# Substitutions in a minibinder against Fusobacterium dUTP diphosphatase

The target was dUTP diphosphatase from Fusobacterium: MQIKKPETFEELLELQRILDENTTKTRENGFTPRQRNEIDIILSLDDELQEWLKELPSELNFKTWKQKEYSRDKEHEEITDILFFILQLTNYEEFYKIPFKKSFDDWVEPKIKTVYETELEARKIIVYFFKKDLYHEQFRDDILEDYKMLCNWRKFSKQDILDKYFEKWQKNMERINKDWTLKK

The starting minibinder: MSERIREYYREVGRLKREAKRLVYEANDAPESERAPLWAEIYRIMREIQRLDGLIGRELVKEARRRAR

In silico complex, binder last:
């Protein structure tokens, strides 16, 4: 497959496979990363969910004491990083491919109205269901739907996510080539 | 896994999907209609928590039977 901005779920999975294959290679310094298992991926997903929460605007951020200025671009980066791990999970366990492809193909951008009186409650419910589905095997095939709810809530469209995914994928590939193979 | 635990998981799954649907409905609703939608979402969330407790108790019972 040619390297291009992804439009389909299969294109995303292939880009992710390429990235993940390169991150597992033995480095020039002799280090070989341990093989990742499903639990490693689930923990990475949860960790990235927390990183995204740390980039929410102050009125929605759980770090009430921080004076950090809000950056839409940083939130965009972190919410996109969650998709990287969802794709890694899908490549790890084919069971997820059918439900996640269906969820991705059904991704419609809802009409977004401002719901400010309930924004903190929306955060509570959406994050609760994401974590519940993430750690309960019986429900884990709903994770991409939960991700779409995060994106819809914060008004990141499907295209916003695809564009950022490809941008970050390219940066990650460049970092691997520079940081892990050039040092001798 | 016992049939009782499977029944609980099925009900939790049904309730989760309904709650998620209601979140989308609340996002699209006129401001005057949102409060009852969120009230129903919270009712569902509490029922899920109750079922989670029942599942946990049943899993402990199963683990104890296996460890005898």
């Amino acid at each position: 497959m040619q390297i291009k901005k992804p439009e389909t779920f299969e294109e995303l999975l292939e880009l992710q496979r390429i990235l993940d294959e390169n991150t597992t290679k033995t480095r020039e310094n002799g280090f070989t990363p341990r093989q990742r298992n499903e639990i490693d991926i689930i923990l990475s997903l949860d960790d990235e969910l927390q990183e995204w929460l740390k980039e929410l605007p102050s009125e929605l951020n759980f770090k009430t004491w921080k004076q950090k200025e809000y950056s839409r671009d940083k939130e965009h980066e972190e919410i996109t990083d969650i998709l990287f791990f969802i794709l890694q999970l899908t490549n790890y366990e084919e069971f997820y491919k059918i439900p996640f492809k269906k969820s991705f193909d059904d991704w419609v951008e809802p009409k977004i109205k401002t719901v400010y009186e309930t924004e903190l409650e929306a955060r509570k419910i959406i994050v609760y269901f994401f974590k519940k589905d993430l750690y309960h095997e019986q429900f884990r095939d709903d994770i991409l739907e939960d991700y779409k709810m995060l994106c819809n809530w914060r008004k990141f469209s499907k295209q916003d996510i695809l564009d950022k995914y490809f941008e970050k994928w390219q940066k990650n590939m460049e970092r691997i080539n520079k940081d892990w193979t050039l040092k001798k | 896994m016992s049939e009782r635990i499977r029944e609980y998981y099925r009900e939790v799954g049904r309730l989760k999907r309904e709650a998620k649907r209601l979140v989308y409905e609340a996002n699209d609703a006129p401001e005057s209609e949102r409060a009852p939608l969120w009230a129903e979402i919270y009712r569902i969330m509490r029922e899920i928590q109750r079922l989670d407790g029942l599942i946990g108790r049943e899993l402990v019972k199963e683990a104890r039977r296996r460890a005898r």

All structures and effects on binding described here were computed, and none has been checked by experiment.

## Helix 1 opposite target Phe129 and Met149

The first mutant, Ala19→Ser, underperformed the starting design in silico. Ala19, in the binder's first helix, had rested against target Phe129, and with serine there the model could not place the binder reliably. Serine is only a little larger, so the likely problem was a hydroxyl pressed against an aromatic ring with no good hydrogen-bond partner.

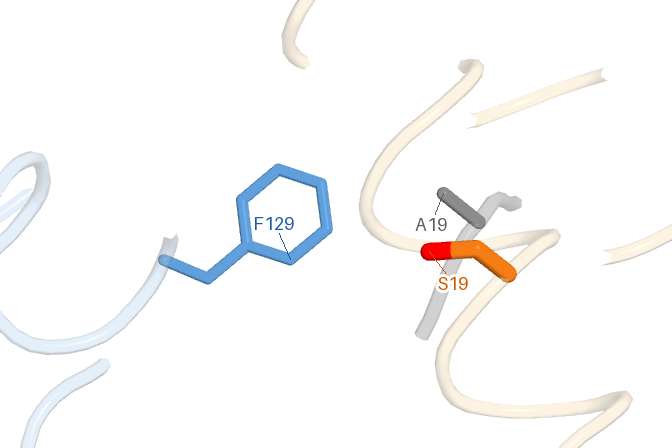
Ala19→Ser beside target Phe129, with the old side chain in gray, the new one in orange and target residues in blue. Each close-up shows one of several predicted models, with close polar atoms joined by dashes; the discussion ignores those that don't recur across predictions.

Lys20→Leu + Tyr24→Gln was about as likely to bind, by the model, as the starting design, which remained the incumbent. Leu20 still touched target Phe129 but gave up the lysine's contact with Met149 and its salt bridges to Asp133, Asp142 and Asp146. Tyr24 had lain against target Met149 and hydrogen-bonded to Asn152, whereas Gln24 met Ile112. New nonpolar contacts, from binder Val23 to target Ala122 and binder Met45 to target Phe129, may have offset the losses.

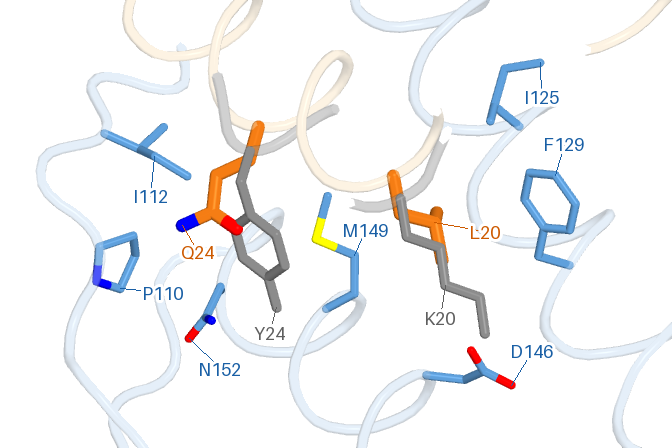
Lys20→Leu + Tyr24→Gln, with target Ile112, Phe129, Asp146, Met149 and Asn152.

## Helix 2 along target Ile125

Trp38→Leu outperformed the starting design in silico by a wide margin and became the incumbent. The tryptophan, in the binder's second helix, had covered target Glu121, Ala122 and Ile125, while leucine only grazed Glu121 and Ile125. Elsewhere, binder Val23 reached target Ile126, binder Tyr42 reached target Lys124, and binder Glu31 no longer sat near the like charge of target Glu117. Binder Tyr24 lost its hydrogen bond to Asn152, and Ile48 its contact with Phe129. Removing the bulky indole may have let the whole binder settle more comfortably.

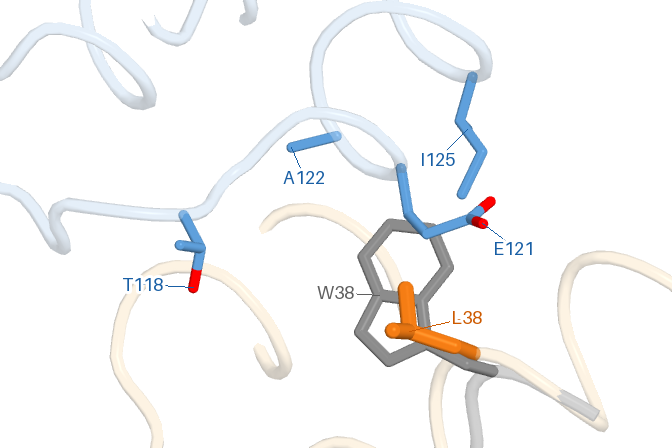
Trp38→Leu, with target Thr118, Glu121, Ala122 and Ile125.

On that Leu38 background, Met45→Gln was far less likely to bind, by the model. The methionine had lain against target Ile125, Tyr128 and Phe129, and the mutant had no dependable binding geometry. Glutamine has a similar reach, so polarity was the probable cause: an amide is costly to pull out of water and set against such a greasy patch.

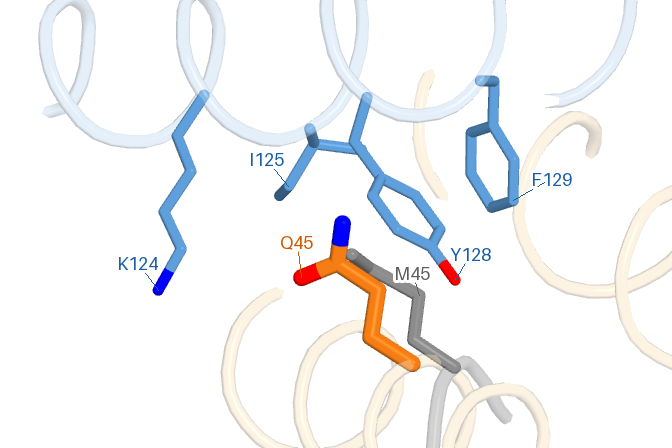
Met45→Gln, with target Lys124, Ile125, Tyr128 and Phe129.

## The connecting loop and the helices on either side

Asn27→Glu underperformed heavily in silico. Near the end of helix 1, Asn27 had hydrogen-bonded to target Asn152, touched Trp153 and made a backbone-mediated hydrogen bond with Lys155. The model found no convincing complex for the mutant. Glutamate cannot donate a side-chain hydrogen bond, and its charge may have been poorly accommodated beside Trp153.

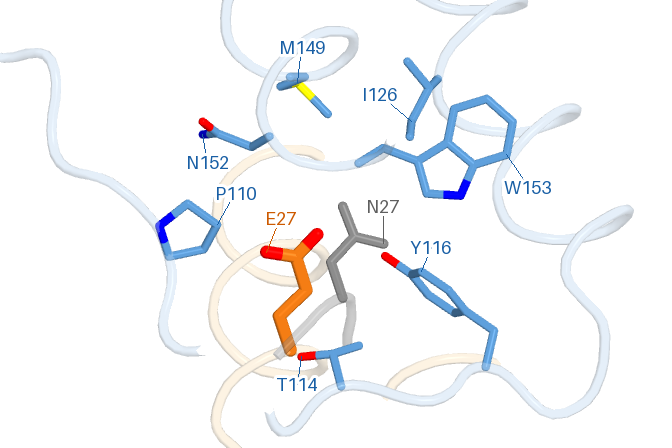
Asn27→Glu, with target Tyr116, Ile126, Met149, Asn152 and Trp153.

By the model, Ala29→Ile + Ile48→Val made binding much less likely. Ala29, in the binder's loop, had formed a backbone hydrogen bond with target Tyr116, and Ile48 in helix 2 had leaned on target Lys132. A β-branched residue could have strained the loop, and valine could have fallen short of the lysine. With the mutant's placement uncertain and both changes made together, neither could be singled out.

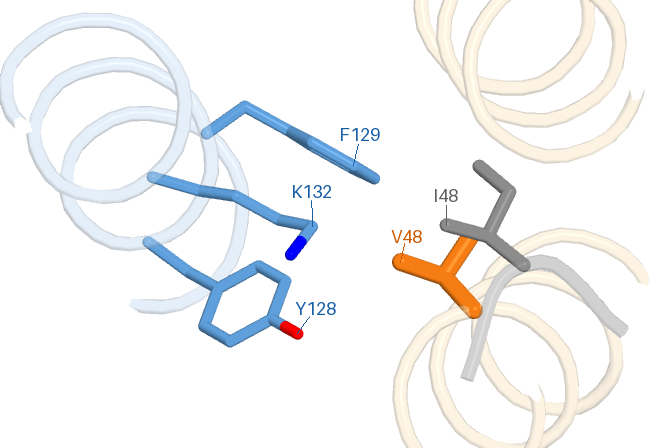
Ile48→Val, with target Tyr128, Phe129 and Lys132.

The single substitution Tyr42→His also underperformed the incumbent by a long way in silico. Tyr42 in helix 2 had hydrogen-bonded to target Glu121 while lying against Glu121, Lys124 and Ile125. With histidine, no reliable docking emerged. The smaller, more polar ring probably could not supply both the tyrosine's reach and its nonpolar surface.

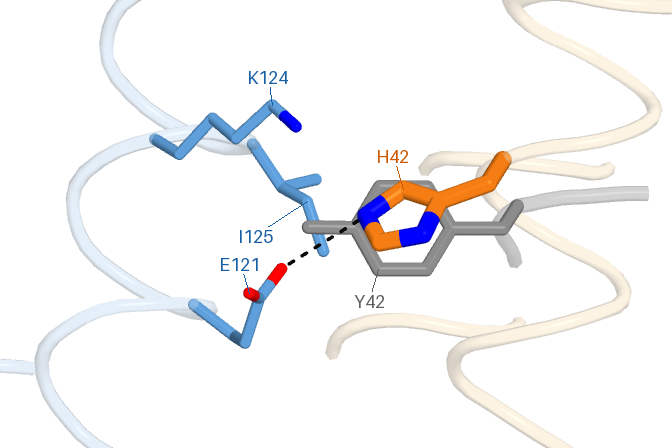
Tyr42→His, with target Glu121, Lys124 and Ile125.

Glu31→Gly left the design far less likely to bind, by the model. Glu31, at the start of helix 2, had touched target Tyr116, and glycine made no lasting contact. The losses extended into helix 1, where Val23, Tyr24 and Asp28 stopped packing against target Ile126, Asn152 and Lys111, respectively. Glycine's flexibility may have loosened the junction that positioned the two helices.

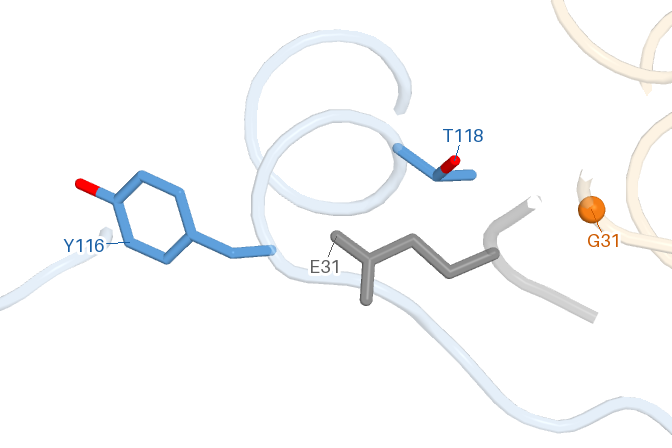
Glu31→Gly, with target Tyr116 and Thr118.

Next came Asn27→His + Ala29→Glu, which underperformed sharply in silico. The original residues had tied this end of the binder to target Asn152, Trp153, Lys155 and Tyr116, and the mutant could not be placed with confidence. Histidine may have failed to reproduce the asparagine's hydrogen bonding, or glutamate may have disturbed the loop.

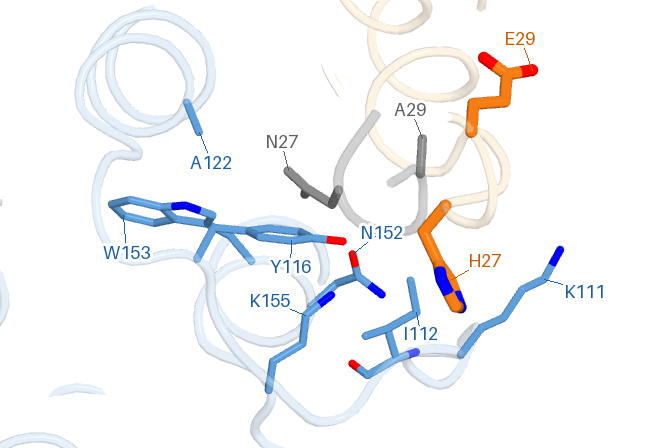
Asn27→His + Ala29→Glu laid onto the earlier design's pose, with target Tyr116, Asn152, Trp153 and Lys155.

With Glu62→Asp, the model rated binding less likely than for the incumbent. Neither residue, far along helix 2, held a contact with the target, so the contacts did not explain the result. Aspartate's weaker preference for helices was one possible cause.

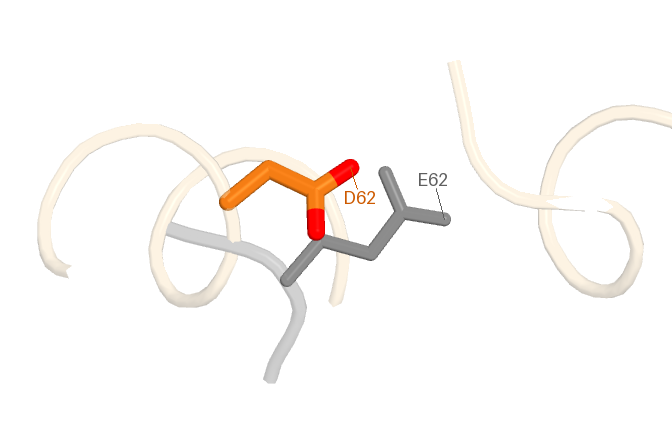
Glu62→Asp, with no target residue close enough to be drawn.

Asn27→Trp + Pro30→Asp outperformed the incumbent in silico. In place of the asparagine's hydrogen bonds to target Asn152 and Lys155, Trp27 spread across Ile112, Ile126, Met149 and Trp153, and its backbone hydrogen-bonded to that of Lys113. In the binder's loop, Pro30 had only brushed target Tyr116, whereas Asp30 formed a salt bridge with Lys113. Binder Tyr24 picked up target Pro110 and recovered its hydrogen bond to Asn152, although Lys20 lost its bridge to target Asp142 and Val23 lost target Ile126.

The indole seemed to fill a hydrophobic recess that would have suited glutamate or histidine poorly, while the aspartate complemented a positive charge in the target's loop. Their separate contributions were unknown, and both were carried forward with Leu38.

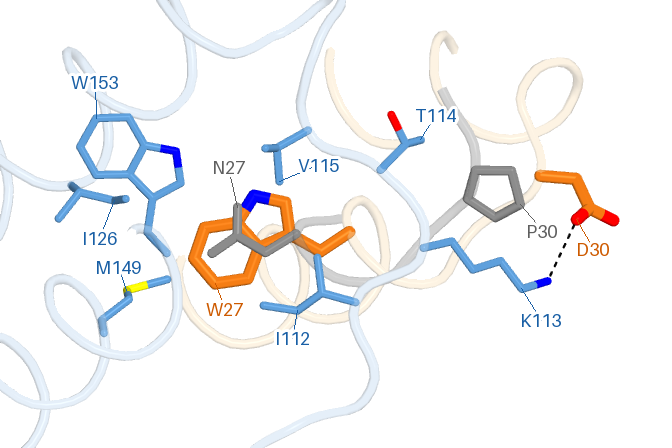
Asn27→Trp + Pro30→Asp, with target Ile112, Lys113, Ile126, Met149 and Trp153.

## The helical face and its charged borders

Against this new incumbent, Ile48→Trp underperformed in silico. Isoleucine had been touching target Phe129 and Lys132, and tryptophan kept both and added Tyr128. Binder Tyr9 gained target His136, Val23 gained Phe129, and Lys20 regained its bridge to Asp142, but binder Lys16 no longer lay against Phe129 or Lys132. The large ring may have crowded that part of the interface. Extra contacts alone did not make a better design.

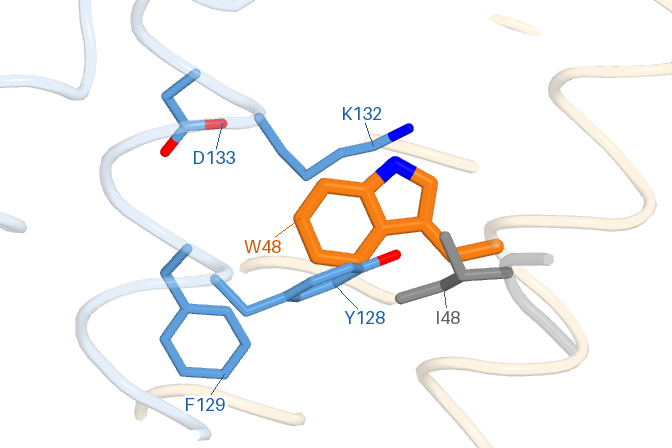
Ile48→Trp, with target Tyr128, Phe129, Lys132 and Asp133.

The triple mutant Asp28→Glu + Asp30→Val + Tyr42→Arg was less likely to bind, by the model. Asp28's backbone hydrogen bond with target Lys113 gave way to glancing contacts with Pro110, Lys111 and Lys113, and Val30 could not keep the salt bridge to Lys113. Arg42 paired with target Glu121 by charge, replacing the tyrosine's hydrogen bond and packing, and binder Val23 gained target Ile125. A looser hold on the target's loop was a plausible cause, though losing the aromatic ring may also have mattered.

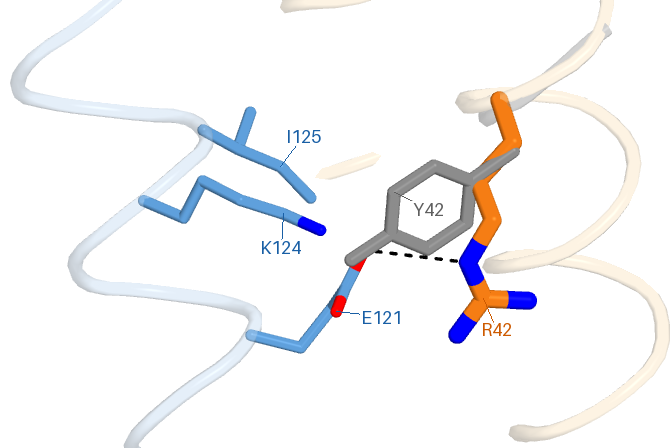
Tyr42→Arg, with target Glu121, Lys124 and Ile125.

In silico, Lys20→Leu + Tyr24→Glu + Met45→Gln underperformed severely and yielded no trustworthy complex. Lys20 had bridged to target Asp133 and Asp146, Tyr24 had contacted Pro110, Met149 and Asn152, and Met45 had rested on Tyr128. Gln45 was the leading suspect, having been very damaging alone on an earlier background, while Leu20 had been tolerated alongside Gln24. Removing a positive charge and adding a negative one near the target's aspartates could have compounded the harm.

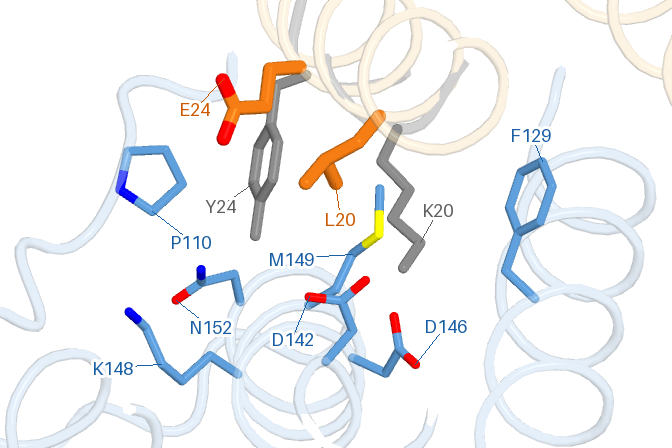
Lys20→Leu + Tyr24→Glu laid onto the earlier design's pose, with target Pro110, Phe129, Asp146, Met149 and Asn152.

Glu25→Leu roughly matched the incumbent in silico and was not kept. Neither side chain at this helix 1 position engaged the target in any lasting way, which was consistent with its indifference to a swap from charged to nonpolar.

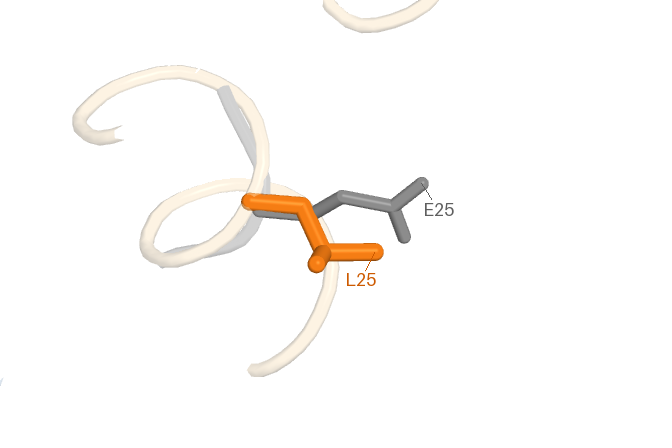
Glu25→Leu, with no target residue near enough to be shown.

Lys16→Leu + Met45→Ile + Lys61→Ala was more likely to bind than the incumbent, by the model, and all three substitutions were kept. In helix 1, Leu16 retained contact with target Lys132 and Phe139 but lost Phe129 and the salt bridges to Asp133 and Asp142. Ile45 lay against target Tyr128 as methionine had, and position 61 had no stable contact before or after. Binder Val23 gained target Phe129, while Ile48 lost Lys132.

The contacts did not readily explain the gain. Leucine may have been cheaper to bury than lysine, isoleucine kept position 45 nonpolar with less flexibility, and alanine favors helices, but none was tested alone.

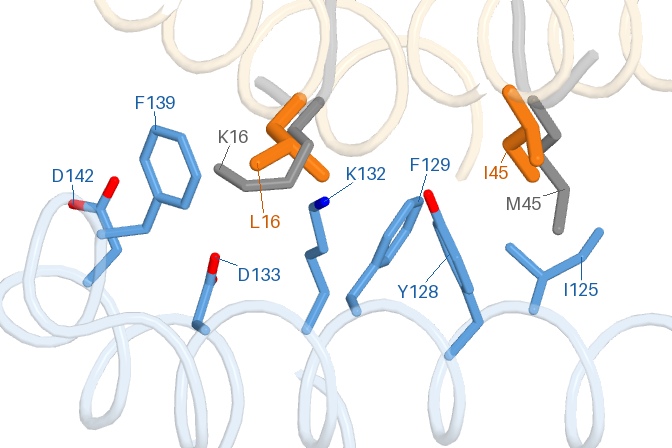
Lys16→Leu + Met45→Ile, with target Tyr128, Phe129, Lys132, Asp133, Phe139 and Asp142.

## The interface as a whole

The best design was this last mutant, which far outperformed the start in silico and had a confidently modelled interface. It carried Lys16→Leu + Asn27→Trp + Pro30→Asp + Trp38→Leu + Met45→Ile + Lys61→Ala.

Its sequence: MSERIREYYREVGRLLREAKRLVYEAWDADESERAPLLAEIYRIIREIQRLDGLIGRELVAEARRRAR

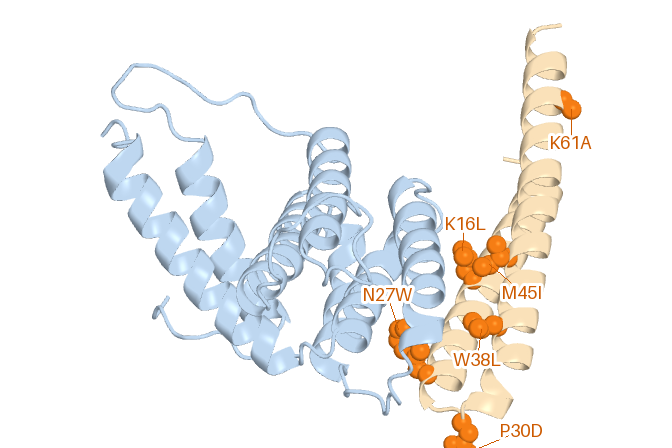
The final complex, with the target in pale blue, the binder in pale orange and side chains that differ from the start as orange spheres.

The predictions favored a nonpolar binder face over target Ile125, Tyr128, Phe129, Phe139 and Met149. Tyr9, Val12, Leu16, Ala19 and Val23 supplied it from helix 1, and Ile41 and Ile45 from helix 2. Preferred size depended on the site: tryptophan at 27 fitted among target Ile112, Ala122, Ile126, Met149 and Trp153, but leucine did better than tryptophan at 38, as did isoleucine at 48. Tyrosines at 24 and 42 combined packing with hydrogen bonds to target Asn152 and Glu121, with the stronger evidence for keeping Tyr42.

Around that face, the favored design matched charges, pairing binder Asp30 with target Lys113, Asp52 with Lys132, Arg17 with Asp142, and Lys20 with Asp133 and Asp146. Some salt bridges appeared dispensable, since leucine was tolerated at 16 or 20 in combination with other changes. The predictions argued against polar side chains at 19 and 45, glutamate at 27, glycine at 31, histidine at 42 and aspartate at 62. More tentatively, they favored leaving Asp28 and Ala29 alone where the binder turned beside the target's loop.